# Reshaping a minibinder against a Vibrio OmpA family protein

A phenylalanine juts from a strand in the middle of this binding site, its aromatic ring surrounded by a mix of greasy and charged neighbours. It belongs to the target, an OmpA family protein from Vibrio, and the sequence here may be just one of its domains.

Target: FCEPPKPDRKIYMAMTPHFDFDKSELKPEDLAKLDSFTDKLQGLQGSILVAGHTDQIGSLSYNEKLAQRRASEVVKYLKTKIDPSQFLWEVKSFGELQPVIKERSKEANALNRRAFLVFKEGAHTHVTD

Starting binder: NEEIELLEEIIEDLVFISTMIDYLKYEGIISKKEAKELRDKVDKLFKIAFKRKRKAEREAAAQ

Predicted complex (target, then binder):
Amino acid sequence: FCEPPKPDRKIYMAMTPHFDFDKSELKPEDLAKLDSFTDKLQGLQGSILVAGHTDQIGSLSYNEKLAQRRASEVVKYLKTKIDPSQFLWEVKSFGELQPVIKERSKEANALNRRAFLVFKEGAHTHVTD
Amino acid sequence: NEEIELLEEIIEDLVFISTMIDYLKYEGIISKKEAKELRDKVDKLFKIAFKRKRKAEREAAAQ
Repeated sequence: FCEPPKPDRKIYMAMTPHFDFDKSELKPEDLAKLDSFTDKLQGLQGSILVAGHTDQIGSLSYNEKLAQRRASEVVKYLKTKIDPSQFLWEVKSFGELQPVIKERSKEANALNRRAFLVFKEGAHTHVTD
Repeated sequence: NEEIELLEEIIEDLVFISTMIDYLKYEGIISKKEAKELRDKVDKLFKIAFKRKRKAEREAAAQ
């Protein structure tokens, strides 16, 4: 008498760190959140996307590079905490082209200065099913 | 101030949701039309939350 195997369960996690004007340094409050994020990744496999974003101050070319740098700083920090060989990495820059808020104000600019990370458990993960 | 703190948390949740909608579009999970419809709704929520937060900040400064 055998029970059927349980269906696969996949872990999905995301977060959004923010940046000061013209900066790509991660803030202490976001490092604490990244530590919690990476603690949950221990022993897992899958894919990690990190996307960078800016406000609309500056040229398109400058902001494309700044957003890339923001995403790269997140990746650099993640790699100090997890085994990067367990993950398929995608790093993207959206520059200023995907604002969360199109309003041109100090408040909107601060919210748009962000990165986005998402982990999806995938084919490289150990599954008990 | 509890109201201001709550509104800041709500605004951050809206940032996350907006960014997630754009991610879903990027991955092809939702269409451009669906993403626009969802983003329009989130933008209305942003406007409400900002208005309430600015009001709460003015009232706190006046006390």

The binder has 63 residues and meets the target with two helices. Each step makes one or more replacements in the best design so far. Every structure here is computed, and the effect of each change is inferred from those predictions rather than measured.

## Step 1: Glutamate 12 to methionine, threonine 19 to aspartate, phenylalanine 46 to isoleucine

Problem: What do two replacements in the binder's first helix and one in its second do together?

Solution: The modelled interaction gets stronger, and all three are kept. Thr19's hydrogen bond to target Arg114 becomes a salt bridge from Asp19. Met12 trades glutamate's hydrogen bond with target His18 for contact with target Leu111, while Ile46 still rests on target Ile101. The new charge pair plausibly helps, but this step cannot separate the three effects.

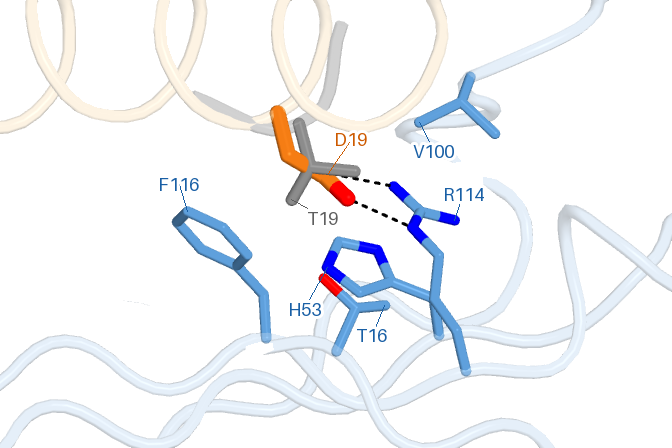
Threonine 19 to aspartate, with the old side chain in gray, the new in orange, and target residues including Arg114 and Phe116 in blue. Each close-up shows one of several predicted models, with close polar atoms joined by dashes; the text counts only contacts that most of the models share.

## Step 2: Serine 18 to tyrosine

Problem: Binder Ser18 lies against Val100 in a target loop. How does an aromatic ring fare there?

Solution: Predicted binding is far weaker, so serine stays. Tyrosine still touches Val100, but binder Arg39 loses its hydrogen bond to the backbone of target Pro99. The ring may be too bulky to let the loop sit close.

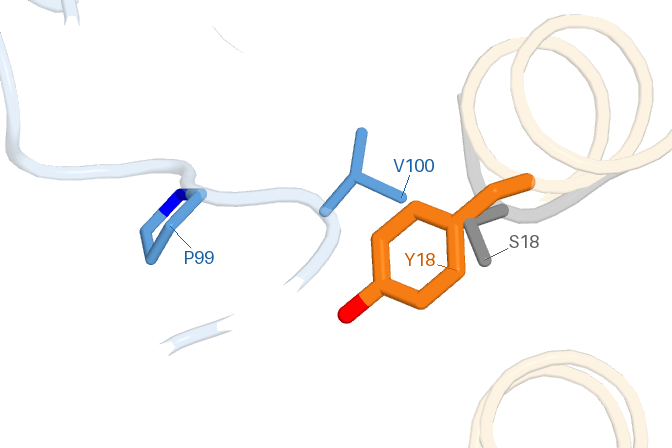
Serine 18 to tyrosine, beside target Pro99 and Val100.

## Step 3: Phenylalanine 50 to alanine

Problem: What happens when this ring on the second helix shrinks to a methyl group?

Solution: The modelled interaction gets much weaker, and the replacement is dropped. Phe50 covers target Ile101, Glu107 and Leu111, whereas alanine makes no lasting contact. Binder Arg54 also loses its links to target Glu103 and Ser105. Alanine is probably too short to reach this patch.

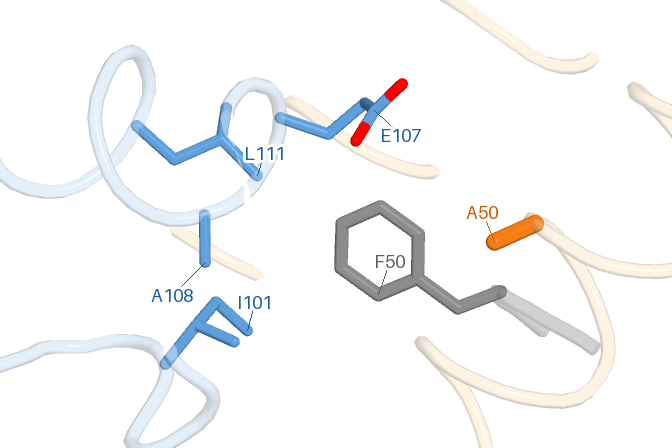
Phenylalanine 50 to alanine, with target Ile101, Glu107, Ala108 and Leu111.

## Step 4: Valine 15 to tyrosine

Problem: Val15, on the binder's first helix, touches target Val100 and Ile101. What does a larger side chain do?

Solution: It makes predicted binding far weaker, and valine remains. Tyrosine keeps both partners and adds target Leu111, but binder Ser18 comes off Val100 and binder Ile46 off Ile101. The ring seems to make room for itself at its neighbours' expense.

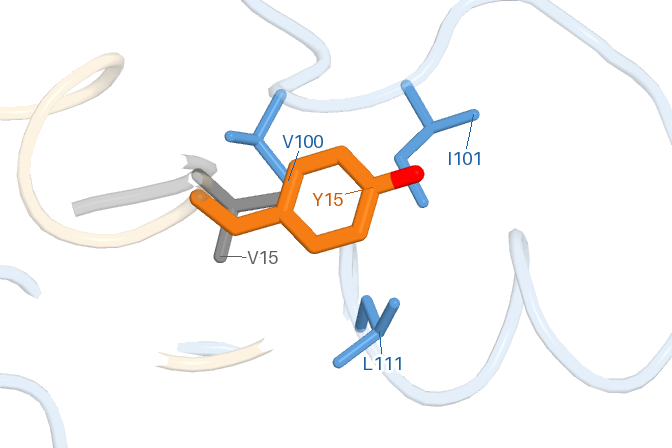
Valine 15 to tyrosine, among target Val100, Ile101 and Leu111.

## Step 5: Aspartate 19 to valine

Problem: Binder Asp19 meets both Arg114 and Phe116 on the target. How does a hydrophobic residue compare?

Solution: The modelled interaction weakens sharply, so aspartate is retained. Valine touches target Val100 and Phe116 but cannot form the salt bridge, and binder Phe16, Ser18 and Arg39 lose contacts too. Target Arg114 appears to need a polar partner here.

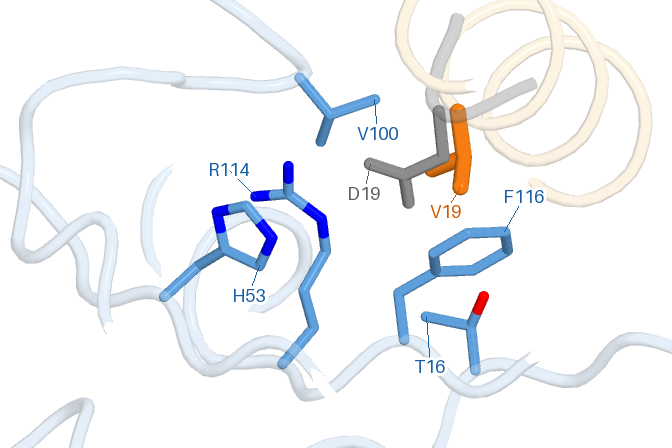
Aspartate 19 to valine, near target Val100, Arg114 and Phe116.

## Step 6: Glutamate 27 to glutamine

Problem: Glu27, on the binder's first helix, sits near both Glu90 and Lys120 of the target. What does removing its charge do?

Solution: Predicted binding is weaker, and glutamate stays. Glutamine removes the like-charge pairing with Glu90, but it also gives up a salt bridge to Lys120, which it only grazes. The attraction apparently outweighs the repulsion.

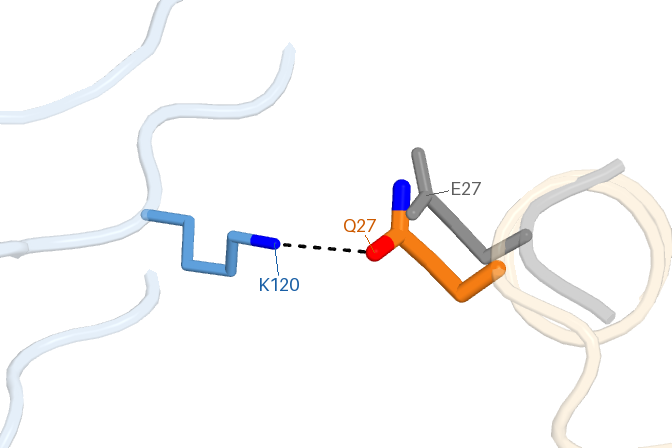
Glutamate 27 to glutamine, next to target Lys120.

## Step 7: Aspartate 43 to glutamate

Problem: Asp43, on the binder's second helix, forms a salt bridge with target Lys102. Does an extra methylene matter?

Solution: The modelled interaction gets stronger, and Glu43 joins the best design so far. It preserves the salt bridge, adds a hydrogen bond to the Lys102 backbone and lies against target Ile101. The extra reach likely lets the same charge engage the loop more fully.

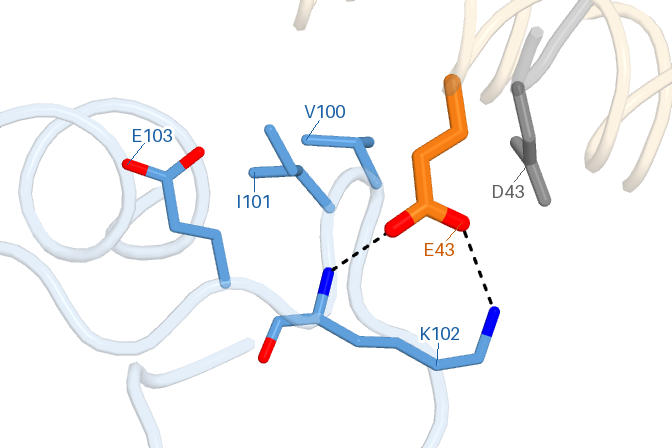
Aspartate 43 to glutamate, along target Val100, Ile101, Lys102 and Glu103.

## Step 8: Phenylalanine 50 to isoleucine

Problem: Can a branched aliphatic side chain stand in for the binder's ring?

Solution: Predicted binding is about the same, so phenylalanine is left in place. Isoleucine touches only target Glu107, giving up target Ile101, Ala108 and Leu111. The contacts do not explain why this costs so little, though isoleucine does retain more bulk than alanine.

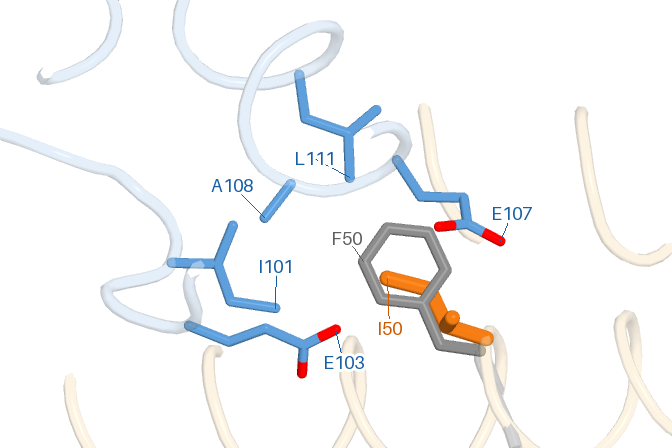
Phenylalanine 50 to isoleucine, with target Ile101, Glu107, Ala108 and Leu111.

## Step 9: Methionine 20 to threonine, isoleucine 46 to valine, phenylalanine 50 to lysine

Problem: What comes of giving the binder two smaller side chains and a new positive charge?

Solution: The modelled interaction gets weaker, and none is kept. Lys50 forms salt bridges with target Glu103 and Glu107 but loses the ring's broad hydrophobic contact. Thr20 hardly reaches target Phe116, where methionine rests, while Val46 still meets target Ile101. Lost packing may outweigh the new charge pairs, although no single replacement can be blamed.

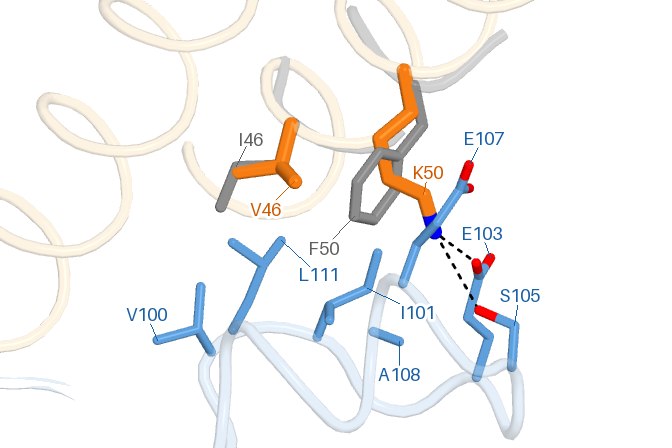
Phenylalanine 50 to lysine and isoleucine 46 to valine, near target Ile101, Glu103 and Glu107.

## Step 10: Isoleucine 11 to glutamate

Problem: Ile11, on the binder's first helix, leans on target Leu111. How does an acid fare there?

Solution: Predicted binding is stronger, and Glu11 is carried forward. It touches Leu111 just as isoleucine does. Elsewhere, binder Phe50 gains contact with target Glu103, while binder Tyr26 and Arg39 lose target Lys92 and Gln98, respectively. These shifts offer no clear reason for the gain.

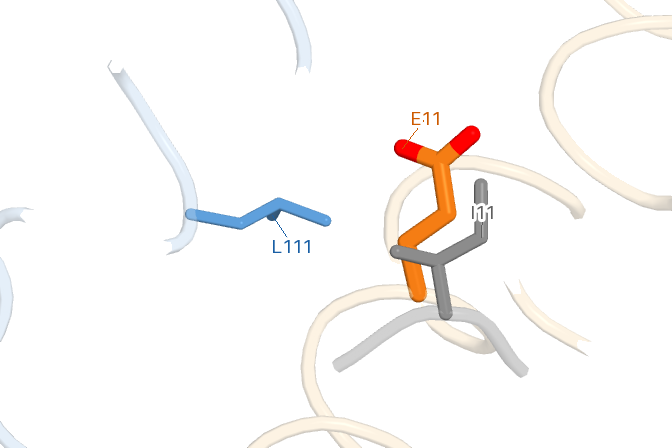
Isoleucine 11 to glutamate, beside target Leu111.

## Step 11: Methionine 20 to leucine

Problem: Binder Met20 rests on target Phe116. Does the shape of this hydrophobic side chain matter?

Solution: The modelled interaction is essentially unchanged, and methionine stays. Leucine only brushes Phe116, which suggests that close packing from this position is not essential.

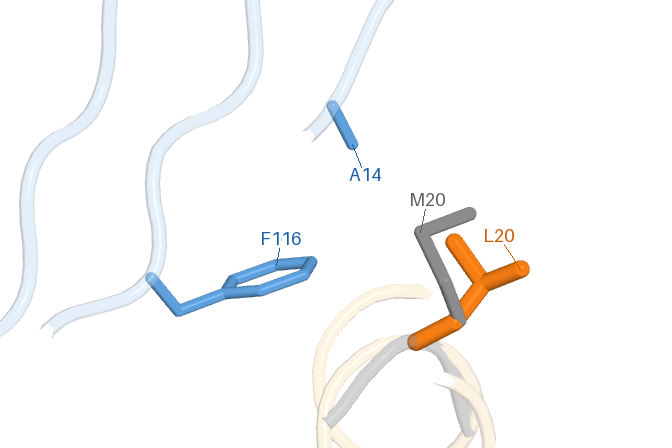
Methionine 20 to leucine, with target Ala14 and Phe116.

## Step 12: Methionine 12 to aspartate

Problem: Binder Met12 now lies against target His18. What does a short acid do instead?

Solution: Predicted binding holds about level, and the replacement is not adopted. Aspartate makes only glancing contact with target His18 and Leu111, so methionine's packing probably contributes little.

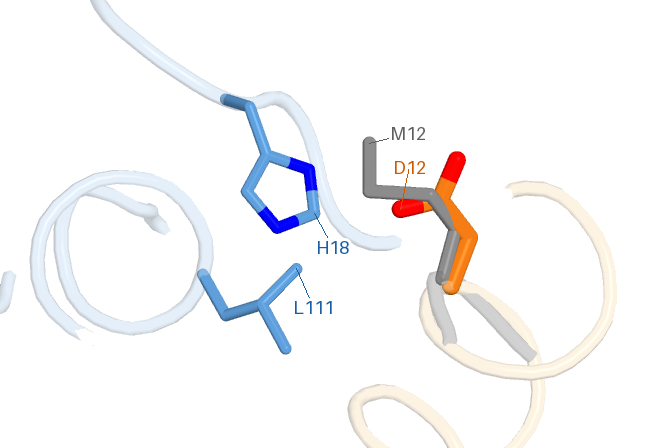
Methionine 12 to aspartate, near target His18 and Leu111.

## Step 13: Aspartate 19 to threonine

Problem: What happens when binder position 19 alone returns to its starting residue?

Solution: The modelled interaction gets weaker, so Asp19 remains. Threonine still touches target Phe116 but offers target Arg114 a hydrogen bond in place of a salt bridge, and binder Arg39 lets go of the target's Pro99 backbone. This isolates one replacement from step 1 and suggests that the charge matters. The loss is milder than with valine, perhaps because a hydroxyl partly satisfies Arg114.

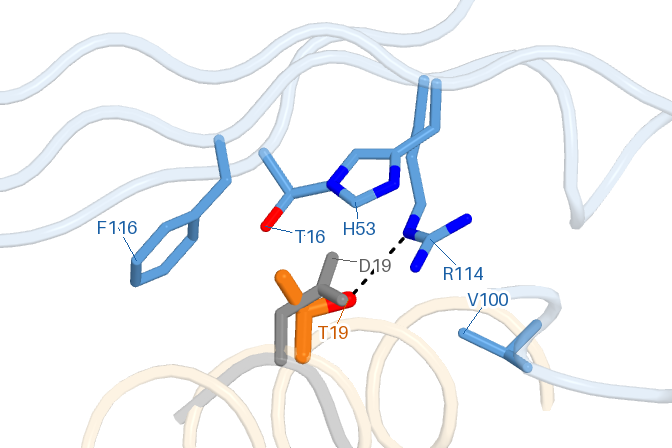
Aspartate 19 to threonine, facing target Arg114 and Phe116.

## Step 14: Phenylalanine 16 to methionine

Problem: Binder Phe16 covers Ala14, Met15 and Phe116 on the target's strands. Does it need to be aromatic?

Solution: Predicted binding hardly changes, and phenylalanine is retained. Methionine touches target Ala14 and Thr16, while binder Met20 picks up target Val118. A flexible hydrophobic chain seems to find a comparable fit.

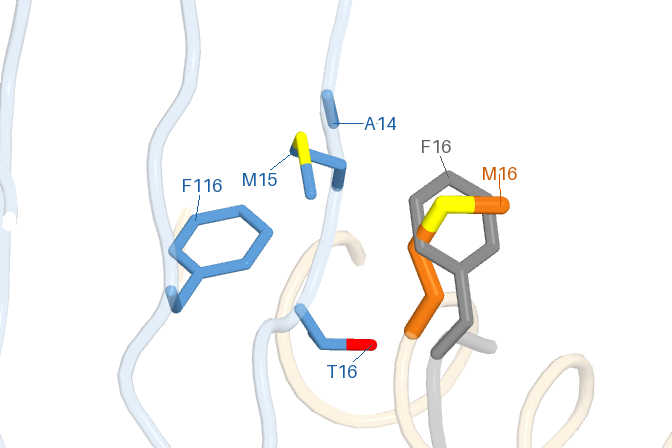
Phenylalanine 16 to methionine, with target Ala14, Met15, Thr16 and Phe116.

## Step 15: Methionine 12 to aspartate, valine 15 to tyrosine, isoleucine 46 to asparagine

Problem: How does the binder respond when three hydrophobic positions take on polar groups?

Solution: The modelled interaction gets far weaker, and all three are discarded. The binder shifts on the target, with Asp12 losing target His18 and Asn46 losing target Ile101. Tyr15 reaches Ile101, but binder Ser18 again parts from target Val100. Steps 4 and 12 make tyrosine a likelier cause than aspartate, while asparagine's share is unknown.

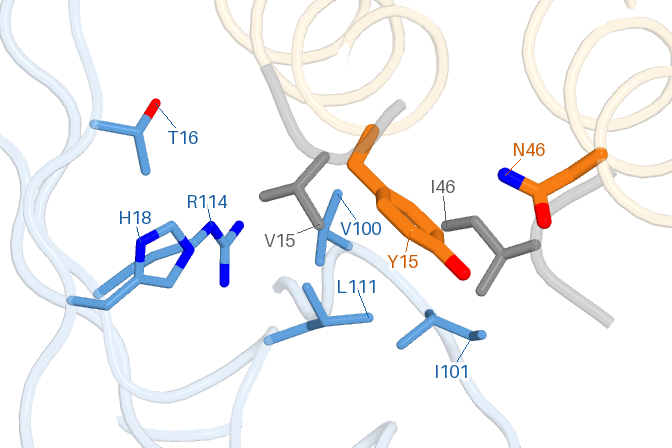
Valine 15 to tyrosine and isoleucine 46 to asparagine, around target Val100, Ile101 and Leu111.

## Step 16: Phenylalanine 16 to tryptophan, aspartate 19 to leucine, tyrosine 23 to phenylalanine

Problem: How does a greasier first helix suit the target's strands?

Solution: Predicted binding is much weaker, and the best design so far stands. Leu19 touches target Ala14, Met15 and Phe116 but forfeits the salt bridge to target Arg114. Trp16 keeps only target Ala14, and Phe23 loses target Leu49 and Phe116. The missing charge fits the other results at position 19, though any of the three may contribute.

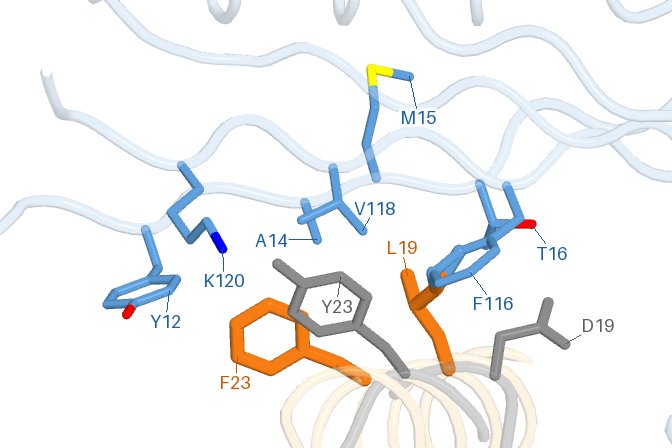
Aspartate 19 to leucine and tyrosine 23 to phenylalanine, with target Tyr12, Ala14, Phe116 and Val118.

## The resulting design

The overall best comes from step 10: NEEIELLEEIEMDLVFISDMIDYLKYEGIISKKEAKELRDKVEKLIKIAFKRKRKAEREAAAQ

It carries isoleucine 11 to glutamate, glutamate 12 to methionine, threonine 19 to aspartate, aspartate 43 to glutamate and phenylalanine 46 to isoleucine. Its predicted binding is far stronger than the starting binder's, and its interface is modelled with confidence.

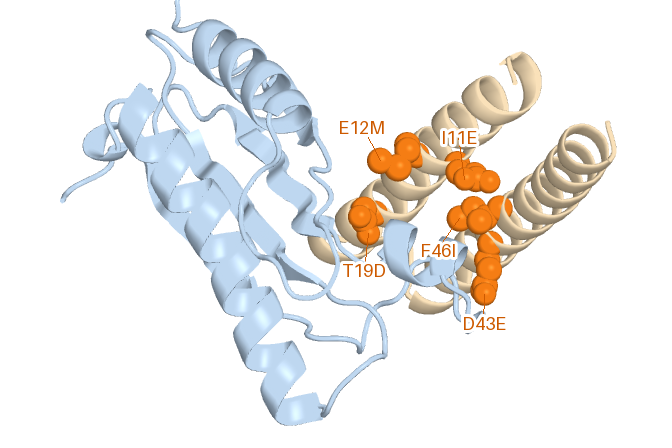
The final complex, with the target in pale blue, the binder in pale orange and side chains that differ from the start as orange spheres.

## What this target wants from a binder

The predictions favor binder acids that meet the target's basic residues: aspartate at 19 for Arg114, glutamate at 27 for Lys120, and glutamate at 43, long enough to reach both the charge and the backbone of Lys102. They also prefer glutamate to isoleucine at 11, for unclear reasons.

Around target Val100, Ile101 and Leu111, they favor compact residues on the first helix, Val15 and Ser18, and a sizeable hydrophobic one at binder position 50, either phenylalanine or isoleucine. Binder Tyr23 on the target's strands and Ile46 on the loop also line the interface, though neither is tested alone. Binder positions 12, 16 and 20 are more forgiving, accepting aspartate, methionine and leucine, respectively.

The changes to avoid, by these predictions, are tyrosine at binder position 15 or 18, alanine at 50, and loss of the negative charge at 27 or, above all, at 19.